The target is a SWIM-type domain-containing protein from a Candidatus Aenigmatarchaeota archaeon: MLREINLKYNSRIMEKLSVEIVQKGKLLVELGKVSKDLDTEKRVYFSVEGEEEEHSVIFEKGNKEWKCDCKYNSLHNRLCSHIYACMLKEKLI

The starting binder is a nanobody: DVQLVESGGGLVQAGGSLRVSCAASGRLSSFKLNGWFRQAPGKEREFVAAIYSIGGSTYYADSVKGRFTISRDSAKNTVYLQMNSLKPEDTAVYYCAANKKLYRFYLNKEEVYAYWGQGTQVTVSS

Numbering runs sequentially along each chain. All structures and binding changes here are predictions, not measurements.

The nanobody rests its CDR3 loop across the target's strands. Binder residues K101, R104 and E111 form salt bridges with target D37, D69 and R43, respectively, while Y103, F105, Y106 and V112 lie against the neighboring surface. Each variant is compared with the reference, the best design so far.

Binder Y106 lies against target R43, Y45, I58 and E60, hydrogen-bonding to E60. What does Y106Q do?

Prediction: Binding is reduced, and the variant cannot be placed reliably. Glutamine can hydrogen-bond but probably cannot replace the ring's broad surface.

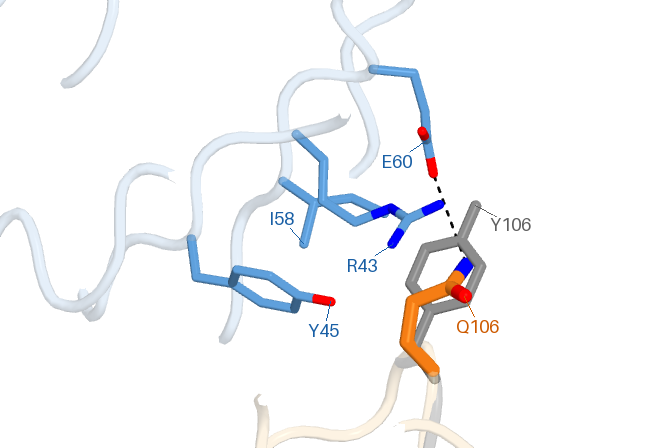
Y106Q near target R43, Y45, I58 and E60, with the old side chain gray, the new one orange and target residues blue. Here and below, any dashes link polar atoms that lie close in one sampled model; only those that persist from model to model count as bonds in the text.

Binder E111 forms a salt bridge with target R43 and both touches and hydrogen-bonds to Y45. How does E111N fare?

Prediction: The mutation is computed to be unfavorable, with no dependable binding geometry. Shorter and neutral, asparagine cannot supply the salt bridge, a likely cause.

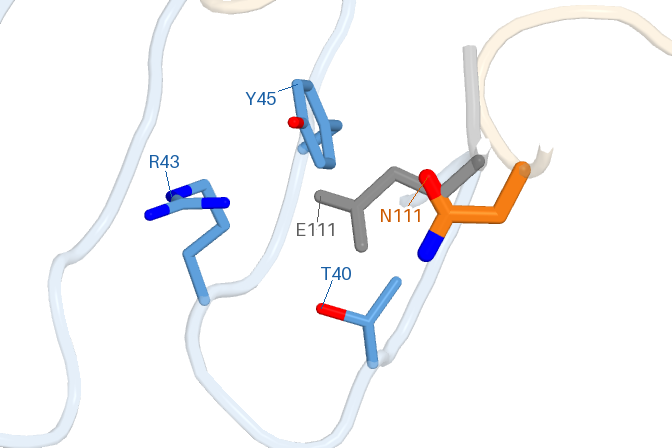
E111N with target T40, R43 and Y45.

Binder R104 pairs with target D69, and its backbone hydrogen-bonds to S56. What about R104Y?

Prediction: It is expected to reduce affinity, and its placement is uncertain. A positive charge may matter beside the acidic D69.

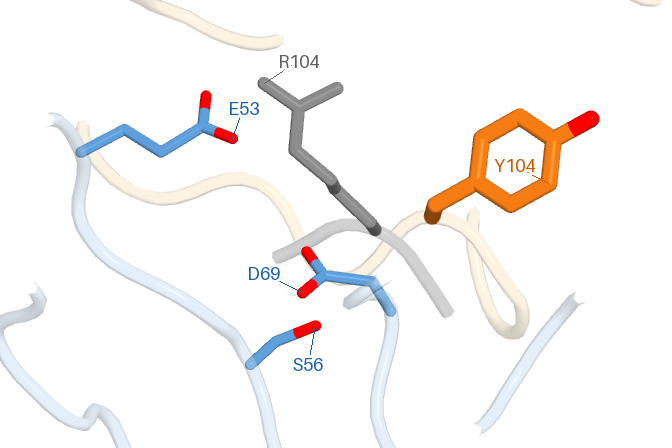
R104Y with target E53, S56 and D69.

Binder Y103 touches target D37, L38 and Y45 and hydrogen-bonds to D37. What follows from Y103Q?

Prediction: Binding is improved, and this variant becomes the reference. Glutamine keeps the D37 bond and Y45 contact. In the binder, K101 gains a hydrogen bond to target S35, R104 settles against S56, and L102 trades its backbone bond to S56 for contact with E54. A slimmer side chain may let the loop sit more comfortably.

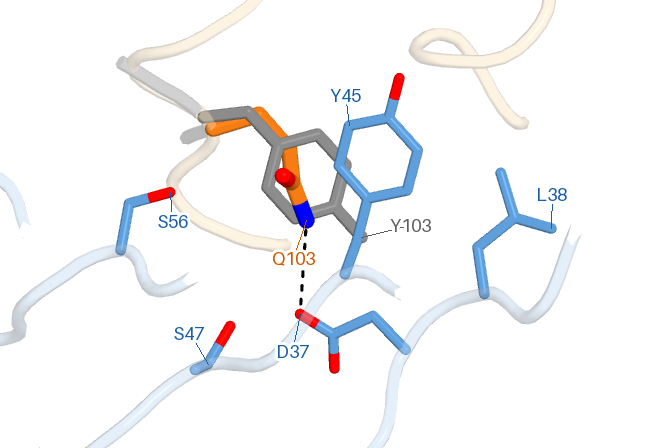
Y103Q with target D37, L38, Y45, S47 and S56.

Binder L102 now leans against target E54. What is the effect of L102A?

Prediction: The variant is superior by the score and becomes the reference, carrying Y103Q with it. Alanine restores the backbone bond to target S56, although binder K32, K101 and Q103 lose polar links to E54, S35 and D37, respectively. A small side chain plausibly eases the backbone's approach.

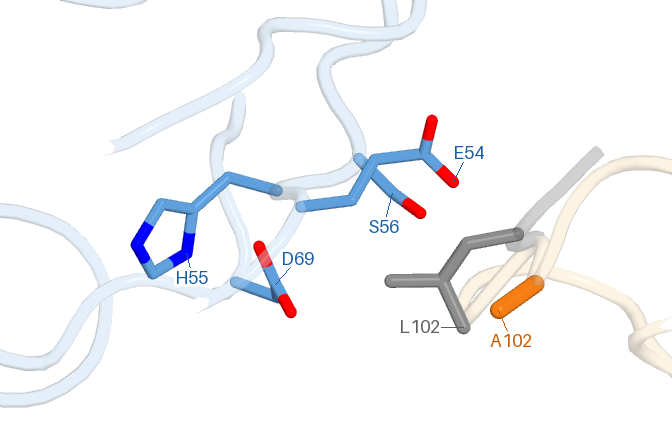
L102A with target E54, H55, S56 and D69.

Binder Q103 now rests only against target Y45. How does Q103M compare?

Prediction: Binding is essentially unchanged, so glutamine stays. Methionine keeps the Y45 contact. Salt bridges form from binder K32 to target E54 and from R104 to D69, while A102 loses its S56 bond. The amide appears dispensable.

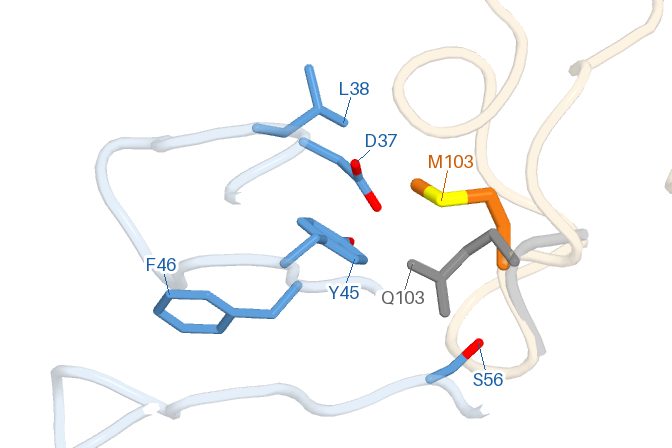
Q103M with target D37, L38, Y45, F46 and S56.

What if Q103Y returns tyrosine to this spot beside target Y45, now with alanine at binder position 102?

Prediction: Affinity is expected to fall sharply. Tyrosine regains its D37 and L38 contacts, and binder K101 hydrogen-bonds to target S47. These added contacts do not explain the loss, though the bulky ring may strain the loop.

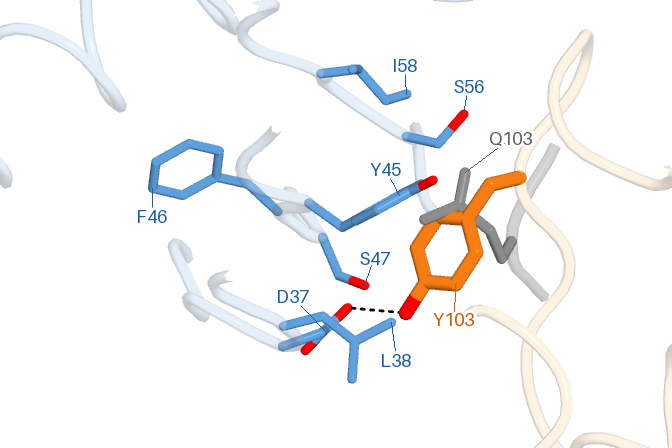
Q103Y with target D37, L38, Y45, F46, S47, S56 and I58.

And Q103K, which gives that same neighbor of target Y45 a positive charge?

Prediction: It is computed to be unfavorable. Lysine leaves Y45 for a salt bridge with D37 and a hydrogen bond to S47, and binder E111 reaches target L38. The new bonds may not repay the lost contact and the cost of shielding a charge from water.

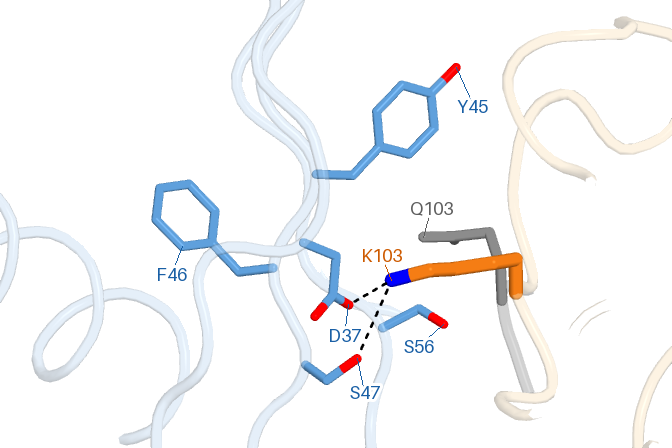
Q103K with target D37, Y45, F46, S47 and S56.

Binder K109 only grazes target R43. What does the charge reversal K109E do?

Prediction: The score is about level, and lysine is retained. Glutamate also just brushes R43, probably too loosely for charge to count.

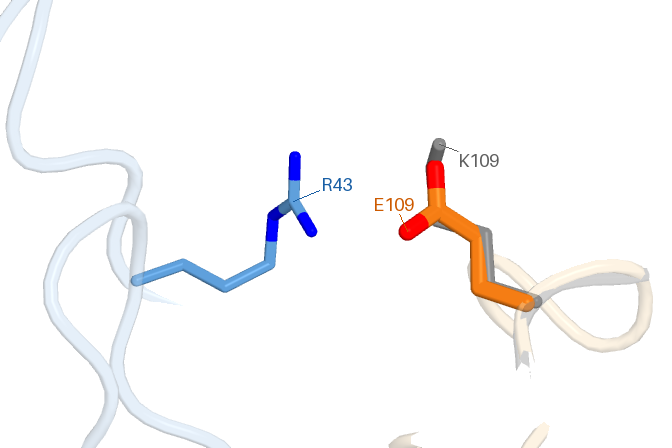
K109E with target R43.

Binder S30, in CDR1, has no persistent contact with the target. How does S30R fare?

Prediction: Binding is effectively unchanged, and serine stays. Arginine finds no lasting partner either, suggesting that the position lies outside the interface.

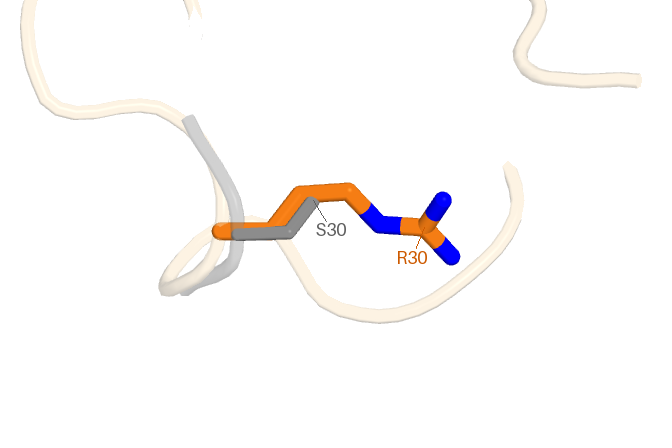
S30R, with no target residue near enough to draw.

Binder Y106 still spans target R43, Y45, I58 and E60. What happens with Y106S?

Prediction: It is expected to impair binding severely. Serine touches and hydrogen-bonds to Y45 but reaches none of the other partners, probably leaving the patch largely uncovered.

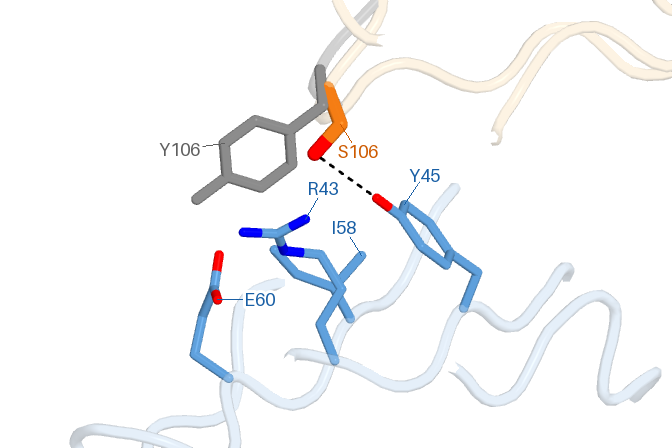
Y106S with target R43, Y45, I58 and E60.

In this reference, binder R104 touches target S56 and D69, with a backbone bond to S56 but no steady salt bridge. What does R104Y do here?

Prediction: The variant is far inferior by the score. Tyrosine keeps those contacts, and binder K32, K101 and E111 gain links to target E54, S35 and L38, respectively. The contacts offer no explanation, but losing a positive charge near D69 may be costly even without a fixed pairing.

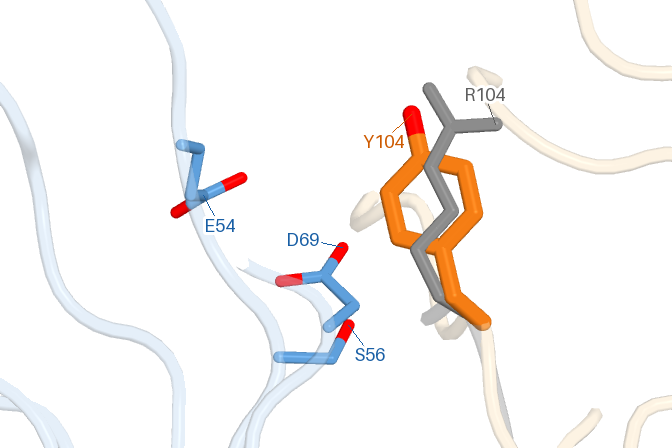
R104Y with target E54, S56 and D69.

What if Y106R puts arginine where the binder's ring meets target R43, Y45, I58 and E60?

Prediction: Binding is greatly reduced, and no trustworthy arrangement emerges. Arginine could in principle pair with E60, but it lacks the aromatic ring and may be repelled by R43.

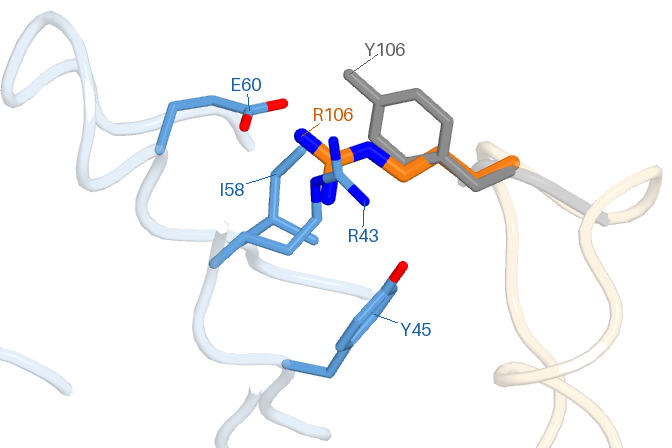
Y106R laid onto the earlier design's pose, with target R43, Y45, I58 and E60.

Binder A102 hydrogen-bonds to target S56 through its backbone. How does A102T compare?

Prediction: It is expected to reduce affinity. Threonine keeps that bond and adds a backbone bond to E54, while binder R104 pairs with target D69 and E111 meets L38. These gains leave the decline unexplained, although leucine's result also suggests a preference for minimal bulk.

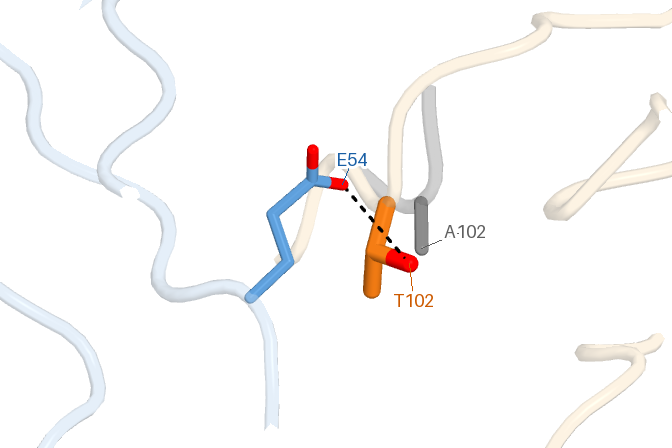
A102T with target E54.

What does Y106N do, placing a small amide where the binder's tyrosine covers target R43, Y45, I58 and E60?

Prediction: Binding is much reduced. Asparagine makes only a hydrogen bond to Y45. Like serine, it seems too short to span the patch.

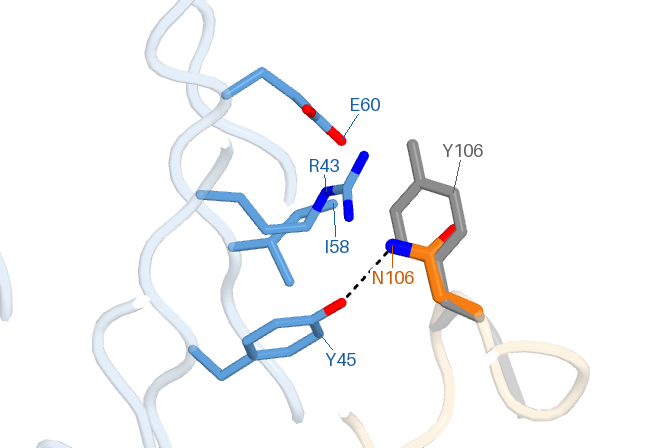
Y106N with target R43, Y45, I58 and E60.

Binder F105 lies across target S56, I58, K67, C68 and D69. What comes of F105Y?

Prediction: The mutation is computed to be unfavorable. Tyrosine keeps these contacts and hydrogen-bonds to the backbone of C68 and D69, while binder R104 pairs with D69 and E111 touches L38. The hydroxyl may cost more to remove from water than its bonds return.

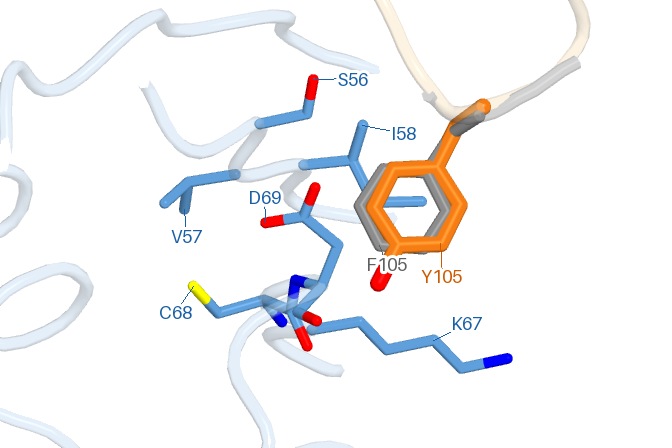
F105Y with target S56, V57, I58, K67, C68 and D69.

Binder R104 sits against target S56 and D69. How does R104L fare?

Prediction: It is expected to reduce affinity greatly, and the model cannot settle on a placement. Leucine, like tyrosine, is uncharged, which again suggests that the acidic D69 favors a positive neighbor.

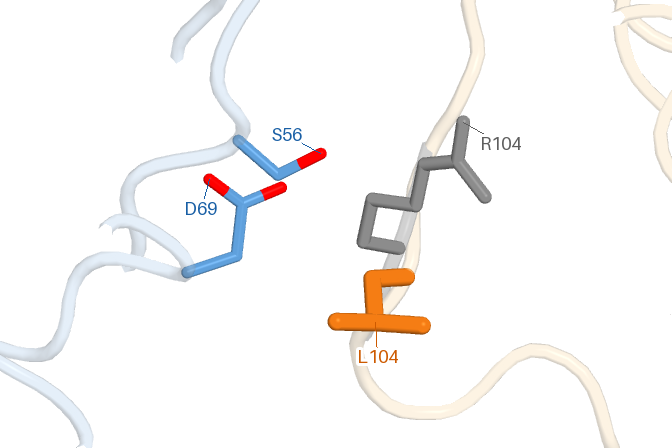
R104L with target S56 and D69.

Binder E111 still pairs with target R43 and hydrogen-bonds to Y45. What about E111Q, which keeps the length but removes the charge?

Prediction: The variant is far inferior by the score. Glutamine loses both partners and only skims target L38, although binder R104 gains a salt bridge with D69. Since the two side chains are nearly the same shape, the negative charge is probably what matters.

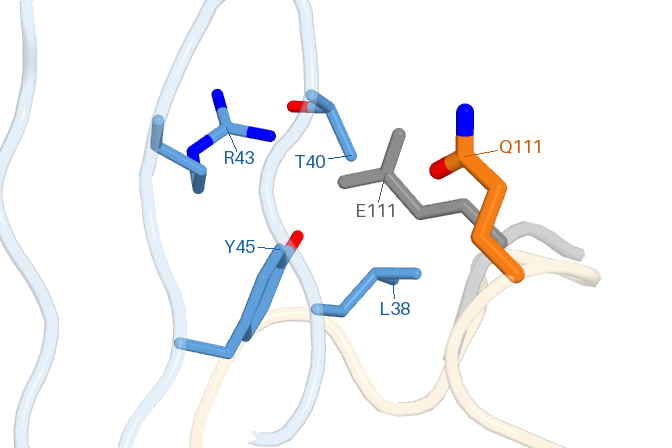
E111Q with target L38, T40, R43 and Y45.

What does F105L do where the binder's ring covers target S56, I58, K67, C68 and D69?

Prediction: Binding is severely impaired. Leucine reaches the same residues, while binder R104 no longer leans on target S56 and E111 meets L38. The contacts alone do not account for so large a loss, but a flat ring probably fits this surface more closely than a branched chain.

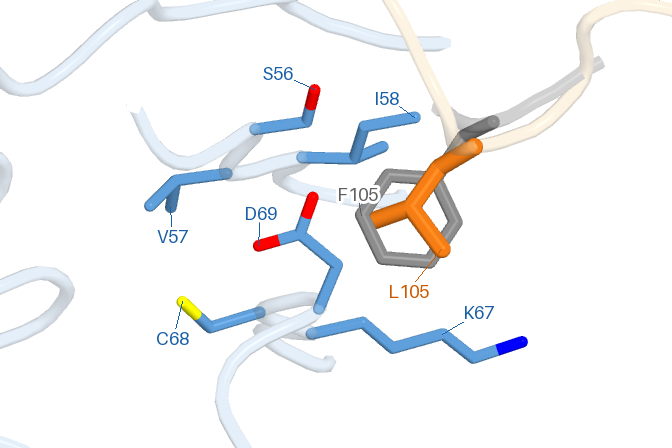
F105L with target S56, V57, I58, K67, C68 and D69.

The best design overall carries L102A and Y103Q: DVQLVESGGGLVQAGGSLRVSCAASGRLSSFKLNGWFRQAPGKEREFVAAIYSIGGSTYYADSVKGRFTISRDSAKNTVYLQMNSLKPEDTAVYYCAANKKAQRFYLNKEEVYAYWGQGTQVTVSS

It is far superior to the start by the score, and its modelled interface is moderately confident.

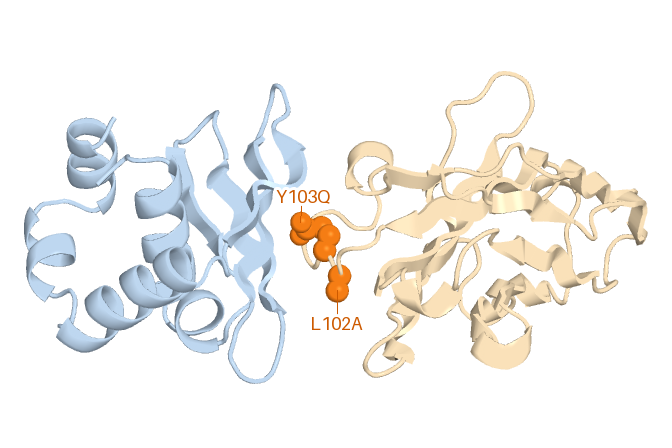
The final complex, with the target pale blue, the binder pale orange and the side chains at 102 and 103 as orange spheres.

The predictions favor a CDR3 loop with two aromatic anchors flanked by charges. Binder position 105 does best with phenylalanine over target S56, I58 and K67 to D69, and position 106 with tyrosine across R43, Y45, I58 and E60. They also favor glutamate at 111, facing target R43 and Y45, and arginine at 104, beside D69. Position 102 suits alanine, its backbone bonded to target S56, and 103 suits a flexible, uncharged side chain such as glutamine or methionine against Y45. Binder K101 and V112 contact target D37 and Y45, respectively, but are untested, while positions 30 and 109 appear tolerant.

The changes computed to be unfavorable are removing either anchor ring, adding a hydroxyl at 105, neutralizing 104 or 111, enlarging 102, and placing tyrosine or lysine at 103. Extra hydrogen bonds and salt bridges do not by themselves improve predicted binding, as several inferior variants gain them.